The target is primosomal replication protein N from Betaproteobacteria.

Target sequence: MLTGKLLELAALRYTPAGIPALNFRIVHHSQQVEAGSPRLVECEMPALALGQTALLLAGAKPGDALRLTGFLAAKSLKSRTPVLHVNEIEFLEGIDHGI

Starting antibody Fv, VH and VL, each chain numbered sequentially from its first residue: VH: EVQLVESGGGLVQPGGSLRLSCAASGFTFIFADIHWVRQAPGKGLEWVAYIDTWAREIYYADSVKGRFTISADTSKNTAYLQMNSLRAEDTAVYYCAREEEYDVPEPGGGDGAAYWGQGTLVTVSS VL: DIQMTQSPSSLSASVGDRVTITCRASQSIGNALAWYQQKPGKAPKLLIYSASYLGSGVPSRFSGSRSGTDFTLTISSLQPEDFATYYCQQDFDTVSTFGQGTKVEIK

The predicted pose of the binder on its target:
Amino acid sequence: MLTGKLLELAALRYTPAGIPALNFRIVHHSQQVEAGSPRLVECEMPALALGQTALLLAGAKPGDALRLTGFLAAKSLKSRTPVLHVNEIEFLEGIDHGI
Amino acid sequence: EVQLVESGGGLVQPGGSLRLSCAASGFTFIFADIHWVRQAPGKGLEWVAYIDTWAREIYYADSVKGRFTISADTSKNTAYLQMNSLRAEDTAVYYCAREEEYDVPEPGGGDGAAYWGQGTLVTVSS
Amino acid sequence: DIQMTQSPSSLSASVGDRVTITCRASQSIGNALAWYQQKPGKAPKLLIYSASYLGSGVPSRFSGSRSGTDFTLTISSLQPEDFATYYCQQDFDTVSTFGQGTKVEIK
């Protein structure tokens, strides 16, 4: 589970099988305690939504606050860049999608 | 439809610099995923560089590493190849190319470059 | 770098012939191989991606296959528009490489 803000959002696309797909980037900021010590945490990562979650994100805008649940996988065999594959999405702060 | 157009080629002296542009049309360039491929006169294809702004990845061929810089400005729908310290062996037609957008990557496979520009000629000569 | 050894370097064939071109990778690359066609003065055109998948708008007489590190492009019945140079490309490694090319000529 990851909370963050939507950085960049590609246009909705469809796989050859007709599944909605959407590539985006998210930035995470938090304050954590690690080994009893506080630390500020900041990271960005590429993310991919498929199916219903892609349709939900199609109306989102950069800056929207999100809570995401999913799994990490390498981008490809040649690229070990971790990509967040989103299974569930929650819009935070009551943000409206299409208005 | 989808088109890529290279520009910025020309004649330059050894040790000189040149910036190539790859302008995209027919799609919005929210995330760049662009290859540069070159072909010396009468020779085969040589891959040069790659950028993916979604994954924040940049790779170079050893022959150009340290001399060439790939970049993109998605607000201008354009990718760039900055070429410094040019040599005679850099003389070639330079193509930009883009992979087809597919869903989840195929296991053990890769996408091919489905979209190519017309190429721009770079000549490095005294 | 991964070497792609392409053969033959050239061949002569007649319209209607079955043509076979091979690429061998210097190491395992899975299915990360593409085939391109190039005519003089033109950009390359994608024929096959992921070793065996037909590119958009590519005629079905083109096919690709893999056996280990050996990859094959087949043209089942050569047409007049198929006289061109063909290249394979690996995109398995962060450094991509092309084969040397195969020129397919009439006769």

Everything said here about structure and binding comes from computer modelling, and none of it has been measured at the bench.

The first round is Y102S in CDR-H3 of VH. In the starting design, Tyr102 holds the target's Arg13 through a hydrogen bond from its own backbone, and its ring has no steady contact. The predicted effect is neutral, so the starting design remains the parent sequence. Ser102 only grazes the target's Arg13 and Thr15. The likely reason is that the aromatic side chain was doing little here, so trimming it costs little.

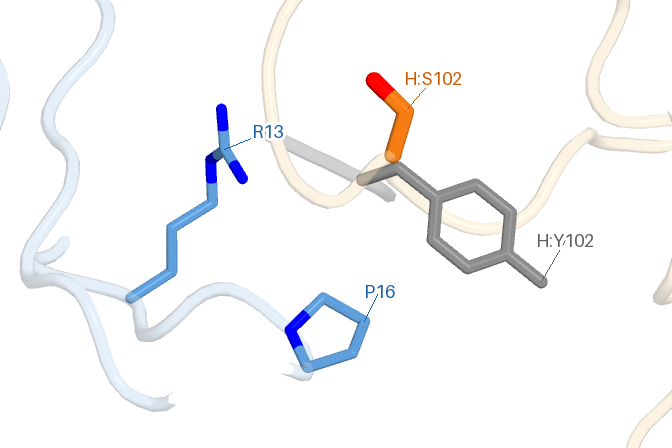
Y102S in VH, with the old side chain in gray, the new one in orange and the target's Arg13 and Pro16 in blue. These views use one predicted model apiece and draw its polar contacts as dashes; some don't hold up in repeat predictions, and the text doesn't count them.

Next comes A55V, in CDR-H2 of VH. Ala55 is a small residue that rests against the target's Lys75 and reaches nothing else. With valine, the antibody is predicted to bind more tightly, and A55V joins the parent sequence. Val55 covers the target's Pro46, Lys75 and Thr81. Nearby, VH Glu57 gives up its salt bridge with Lys75 but now rests on Ser79, and VH Tyr59 gains contact with Lys78. A plausible reason is size: the larger nonpolar side chain buries more surface than alanine can.

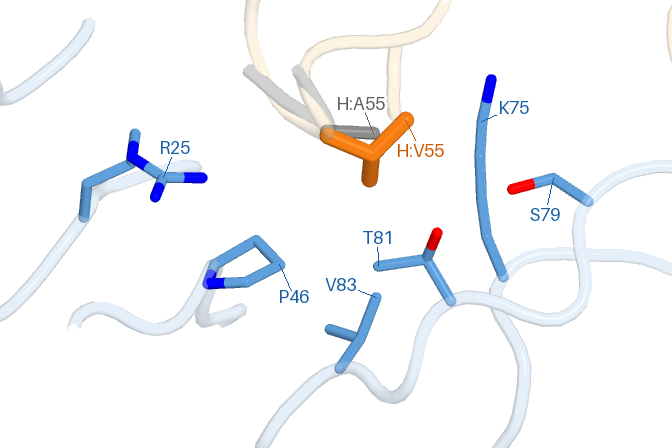
A55V in VH, shown with the target's Arg25, Pro46, Lys75, Ser79, Thr81 and Val83.

D52N also falls in CDR-H2. Asp52 of VH forms a salt bridge with the target's Lys75, and the swap keeps the side chain's size while removing its negative charge. This version is predicted to bind more weakly, so Asp52 stays. Asn52 makes only a marginal contact with Lys75, and VH Tyr50 loses its hydrogen bond to the same lysine. VH Asp33 picks up a salt bridge with Lys75, while Phe31 and Trp54 gain packing on Leu9 and Lys75 respectively, yet the prediction still falls. The probable cause is the lost charge, since a neutral amide cannot pair with lysine as a carboxylate does.

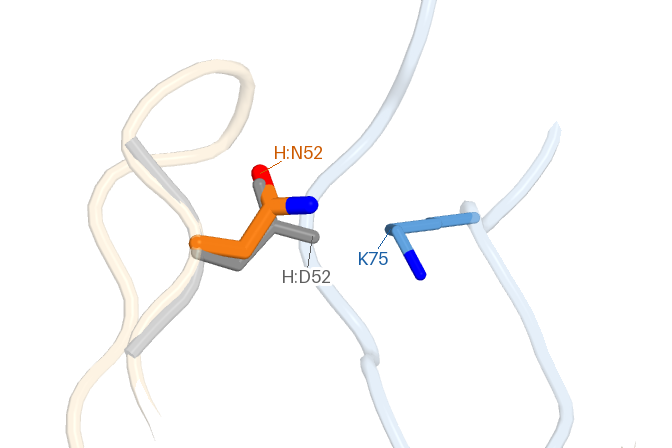
D52N in VH, beside the target's Lys75.

G110E puts a long, acidic side chain late in CDR-H3 of VH, where Gly110 has no steady contact with the target. The predicted effect is about nil, and the glycine is kept. The Glu110 side chain does find a hydrogen bond to the backbone of the target's Leu77, but VH Tyr59 loses its packing on Lys78. One contact gained against one lost may explain the flat result.

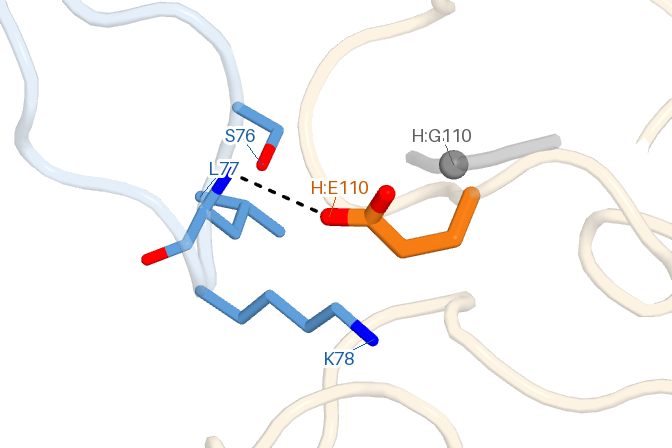
G110E in VH, with the target's Ser76, Leu77 and Lys78.

Two VH swaps arrive together in the next round: D33E in CDR-H1 and V104P in CDR-H3. In the parent sequence neither Asp33 nor Val104 has a steady contact with the target. The predicted effect of the pair is positive, and both are carried forward. Glu33 now forms a salt bridge with the target's Lys75, and Pro104 packs on Leu48. Against that, Trp54 loses its hydrogen bond to the backbone of Ala47, and Tyr59 again loses Lys78. The longer acid reaching a lysine and the proline meeting a leucine are both sensible chemistry, but nothing here separates their shares.

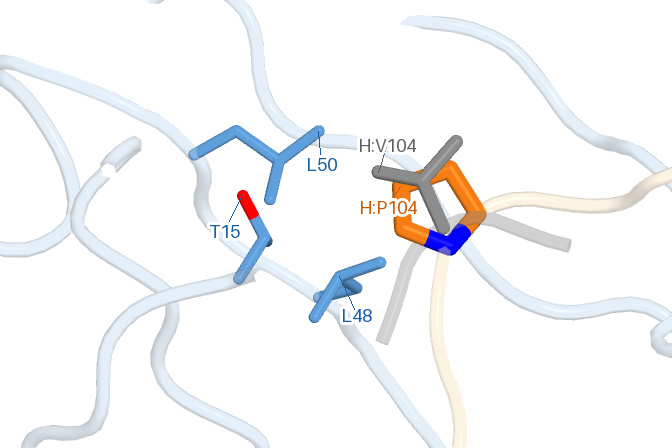
V104P in VH, with the target's Thr15, Leu48 and Leu50.

P105L changes the neighboring position in CDR-H3. Pro105 has no steady contact with the target. Leucine at this position is predicted to bind more tightly, and it enters the parent sequence. Leu105 packs on the target's Leu50, a match of two greasy side chains that probably accounts for the gain.

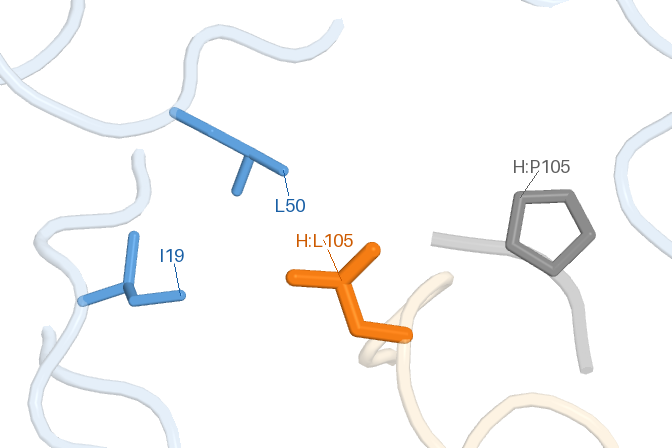
P105L in VH, the old binder laid onto the new pose, with the target's Ile19 and Leu50.

F92R moves to VL, in CDR-L3, where Phe92 packs on the target's Leu77. The swap trades an aromatic ring for a long, positively charged chain. No clear change is predicted, and Phe92 stays. Arg92 still packs on Leu77 and adds a hydrogen bond to that residue's backbone. Arginine's long chain can probably cover the leucine about as well as the ring does.

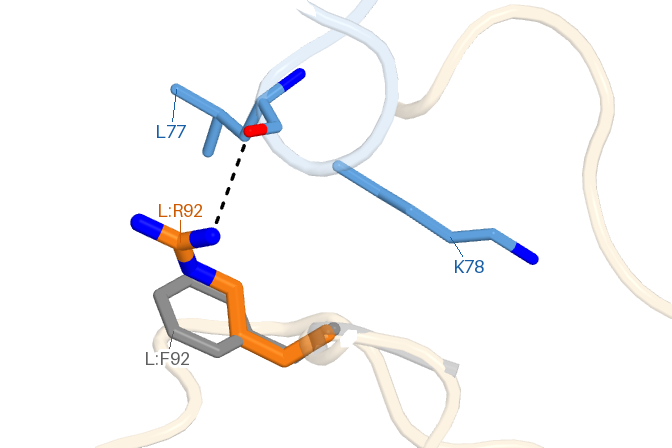
F92R in VL, with the target's Leu77 and Lys78.

E57Y returns to CDR-H2 of VH. In the current parent sequence Glu57 hydrogen-bonds to the target's Ser79 and Thr81 and also packs on Ser79. With tyrosine there, the predicted effect is negative, and Glu57 stays. Tyr57 keeps only the packing on Ser79. The loss of both hydrogen bonds is the likeliest reason, because the ring offers no replacement for the carboxylate's polar contacts.

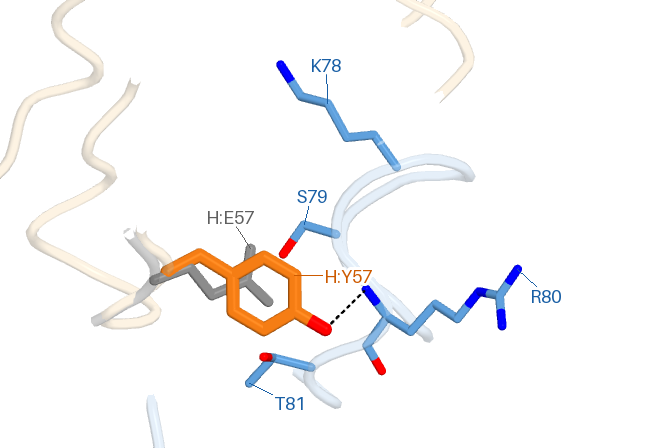
E57Y in VH, with the target's Lys78, Ser79, Arg80 and Thr81.

The following round pairs E57W with Y102S, both in VH. Glu57 has the contacts just described. Tyr102 now does more than in the starting design: besides its backbone hydrogen bond to the target's Arg13, its side chain packs on Leu48 and Lys75 and hydrogen-bonds to the backbone of Lys75. The pair is predicted to bind much more weakly, and neither swap is kept. Trp57 retains a hydrogen bond to Thr81 but loses Ser79, while Ser102 retains only the backbone bond to Arg13. Around them, VH Asp103 shifts from Thr15 to Pro16, and Pro104 trades His85 for Thr15. Lost polar contacts at 57 may contribute, but the two swaps cannot be separated.

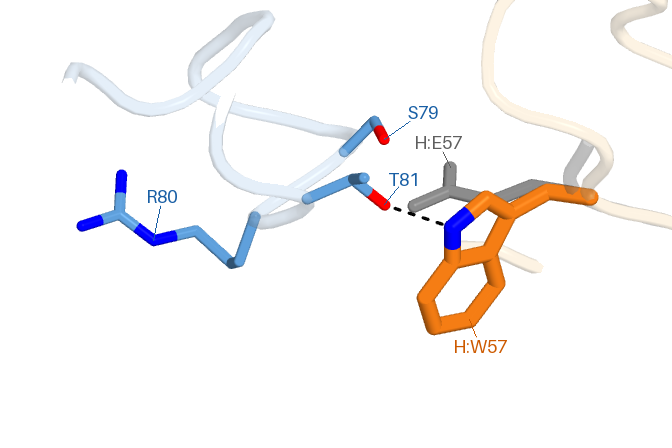
E57W in VH, with the target's Ser79, Arg80 and Thr81.

W54Y and Y59W, both in CDR-H2, are tried together. Trp54 packs on the target's Asn23, Pro46, Ala47, Leu48, Lys75 and Val83; its side chain hydrogen-bonds to the backbone of Phe24, and its own backbone bonds to Arg25. Tyr59 merely skims Lys78 and Ser79. This combination is predicted to bind more weakly, and the parent sequence is unchanged. Tyr54 still packs on Asn23, Pro46 and Val83, keeps the Arg25 bond, and hydrogen-bonds to Asn23 and the backbone of Ala47, but its contacts with Leu48 and Lys75 are gone. Trp59 hardly meets Lys78, and VH Arg56 loses its salt bridge with Glu8. The smaller ring at 54 probably fills the site less well, though Y59W could also play a part.

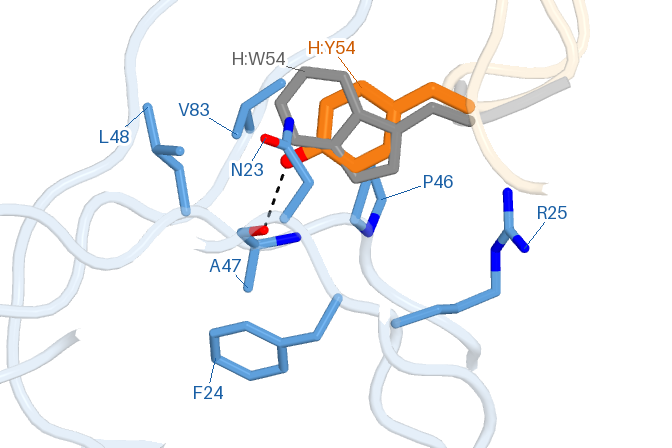
W54Y in VH, with the target's Asn23, Phe24, Arg25, Pro46, Ala47, Leu48 and Val83.

Y102K and E106D come as a CDR-H3 pair. Tyr102 has the packing and hydrogen bonds listed above, and Glu106 lightly brushes the target's Pro16. The predicted effect is close to zero, so neither is adopted. Lys102 keeps only the backbone bond to Arg13, and Asp106 has no steady contact. Pro104 gains Thr15 and Leu50 while losing His85, and Asp103 moves from Thr15 to Pro16. Those new loop contacts may offset what the tyrosine gave up.

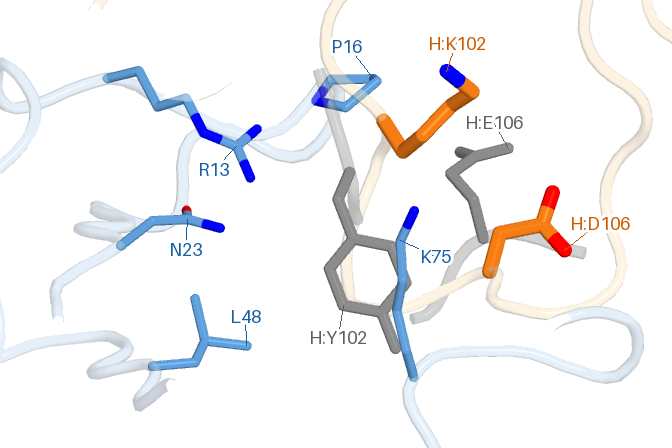
Y102K and E106D in VH, with the target's Arg13, Pro16, Asn23, Leu48 and Lys75.

I30F and Y59F change CDR-H1 and CDR-H2 of VH in one step. Ile30 packs on the target's Ala10, and Tyr59 has only its faint contact with Lys78 and Ser79. Binding is predicted to be essentially unchanged, and the parent sequence stands. Phe30 reaches Glu8 as well as Ala10, and Phe59 packs on Lys78. The contacts grow without a predicted benefit, and they do not explain why.

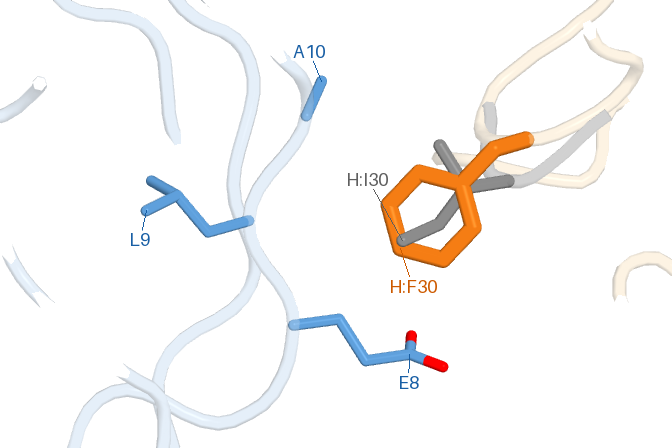
I30F in VH, with the target's Glu8, Leu9 and Ala10.

E57R and Y102K put two positive charges into VH at once, replacing the hydrogen-bonding Glu57 and the well-packed Tyr102. A large negative effect is predicted, and both are dropped. Arg57 barely meets the target's Ser79 and Thr81, and Lys102 again has only its backbone bond to Arg13. Since Y102K was harmless alongside E106D, suspicion falls on E57R, where a positive charge sits poorly near target lysines, but this pair alone does not prove it.

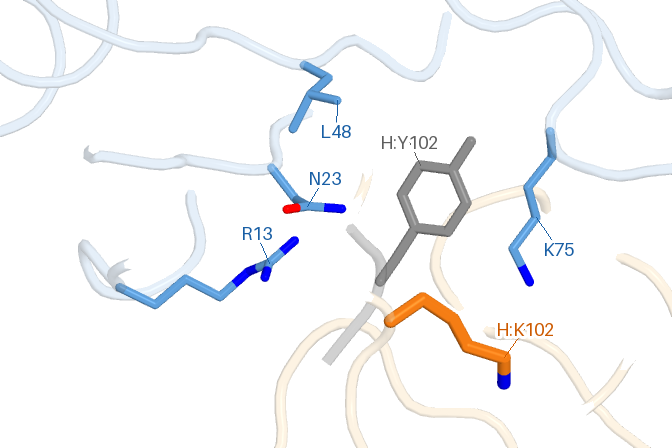
Y102K in VH, with the target's Arg13, Asn23, Leu48 and Lys75.

R56K is a conservative swap in CDR-H2. Arg56 of VH forms salt bridges with the target's Glu8 and Glu44 and packs on Arg25, despite the like charge. The prediction barely moves, and arginine stays. Lys56 still lies against Arg25 but has neither salt bridge. Losing both might be expected to hurt, and the contacts do not show why it doesn't.

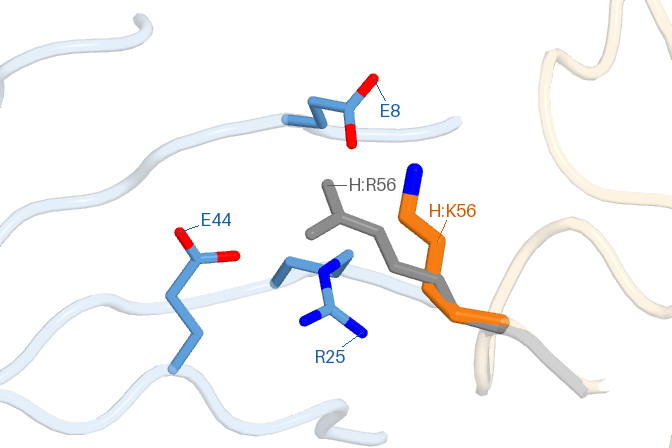
R56K in VH, with the target's Glu8, Arg25 and Glu44.

D103F replaces a small acid with a large aromatic ring in CDR-H3, where Asp103 of VH packs on the target's Thr15. It is predicted to bind more weakly, and Asp103 is retained. Phe103 touches Ala21 as well as Thr15, but neighboring Tyr102 loses its packing on Leu48 and its hydrogen bond to the backbone of Lys75. Perhaps the bulky ring disturbs the loop, though the contacts alone do not settle it.

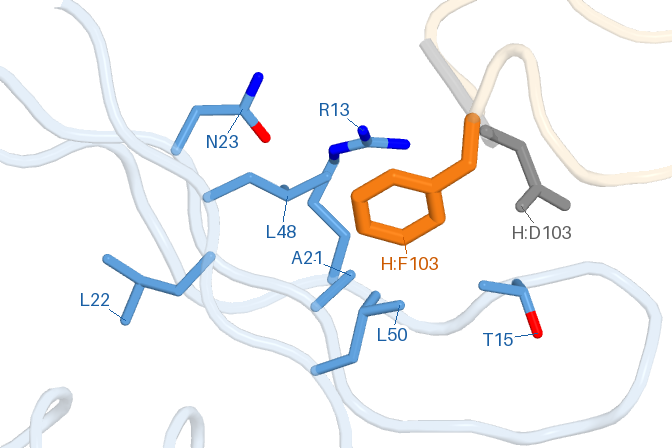
D103F in VH, with the target's Arg13, Thr15, Ala21, Leu22, Asn23, Leu48 and Leu50.

Y102Q tests position 102 of VH by itself, exchanging the ring that packs on the target's Leu48 and Lys75 for a shorter polar chain. Predicted binding stays level, and Tyr102 remains. Gln102 keeps the backbone bond to Arg13 and loses the rest, while Pro104 again gains Thr15 and Leu50 and gives up His85. As with lysine, the loop's other contacts probably make up the difference.

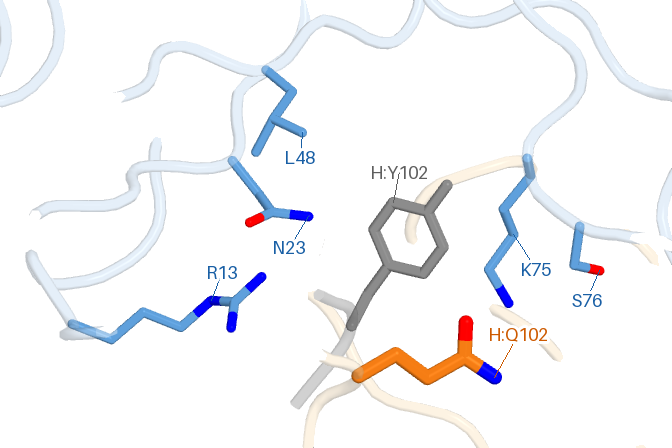
Y102Q in VH, with the target's Arg13, Asn23, Leu48, Lys75 and Ser76.

W54T cuts the broad CDR-H2 tryptophan, with all the contacts described earlier, down to a small polar residue. The predicted effect is negative, and Trp54 stays. Thr54 keeps its backbone bond to the target's Arg25 and some packing on Lys75, but loses Asn23, Pro46, Ala47, Leu48 and Val83. VH Val55 also loses Pro46, and Arg56 loses Glu8. The likely reason is size: threonine cannot cover the surface that tryptophan does.

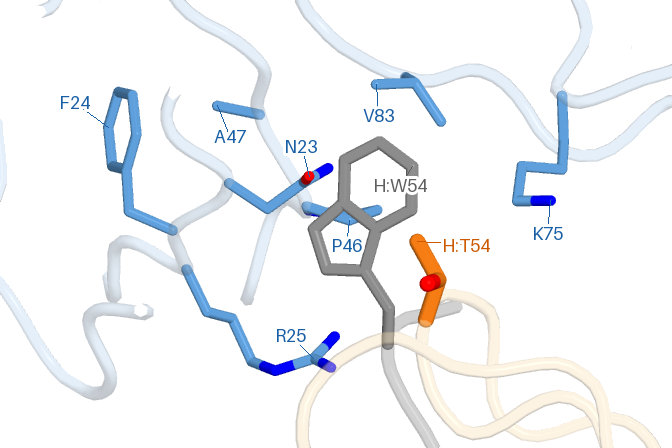
W54T in VH, with the target's Asn23, Phe24, Arg25, Pro46, Ala47, Lys75 and Val83.

The best design is therefore the start plus D33E, A55V, V104P and P105L, all in VH, and it is predicted to bind much more tightly than the start.

Final design, VH and VL: VH: EVQLVESGGGLVQPGGSLRLSCAASGFTFIFAEIHWVRQAPGKGLEWVAYIDTWVREIYYADSVKGRFTISADTSKNTAYLQMNSLRAEDTAVYYCAREEEYDPLEPGGGDGAAYWGQGTLVTVSS VL: DIQMTQSPSSLSASVGDRVTITCRASQSIGNALAWYQQKPGKAPKLLIYSASYLGSGVPSRFSGSRSGTDFTLTISSLQPEDFATYYCQQDFDTVSTFGQGTKVEIK

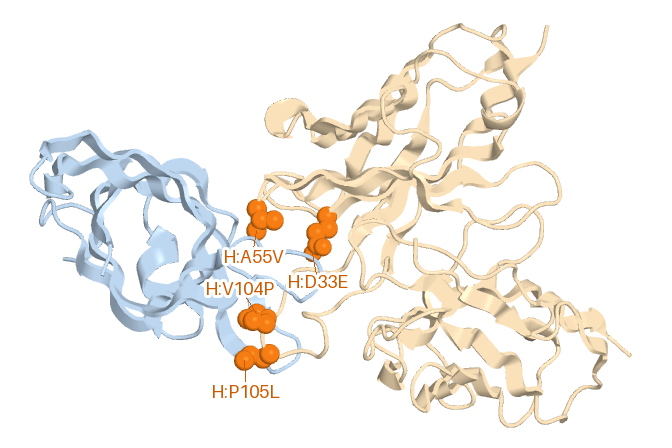
The whole final complex, target in pale blue and binder in pale orange, with the side chains that differ from the start as orange spheres.

What does this target want from a binder? The predictions favor a VH-led interface centered on CDR-H2. Position 54 wants a large aromatic: tryptophan beats threonine outright, and tyrosine also falls short, though it was tried only alongside Y59W. Position 55 favors valine over alanine, to cover Pro46, Lys75 and Thr81. The target's Lys75 calls for acids: keep aspartate at 52, and favor glutamate at 33, with the caution that D33E came together with V104P. At 57, keep glutamate for Ser79 and Thr81; tyrosine is worse alone, and tryptophan and arginine appear only in pairs that do much worse.

In CDR-H3, leucine at 105 suits the greasy patch at Leu50, and proline at 104 may help at Leu48. Aspartate at 103 is better than phenylalanine. Position 102 is forgiving: serine in the starting design and glutamine later change little by themselves. Arginine or lysine serves at VH 56, and phenylalanine or arginine at VL 92. Above all, the predictions advise against shrinking Trp54, neutralizing Asp52, or replacing Glu57 with a bulky or positively charged residue.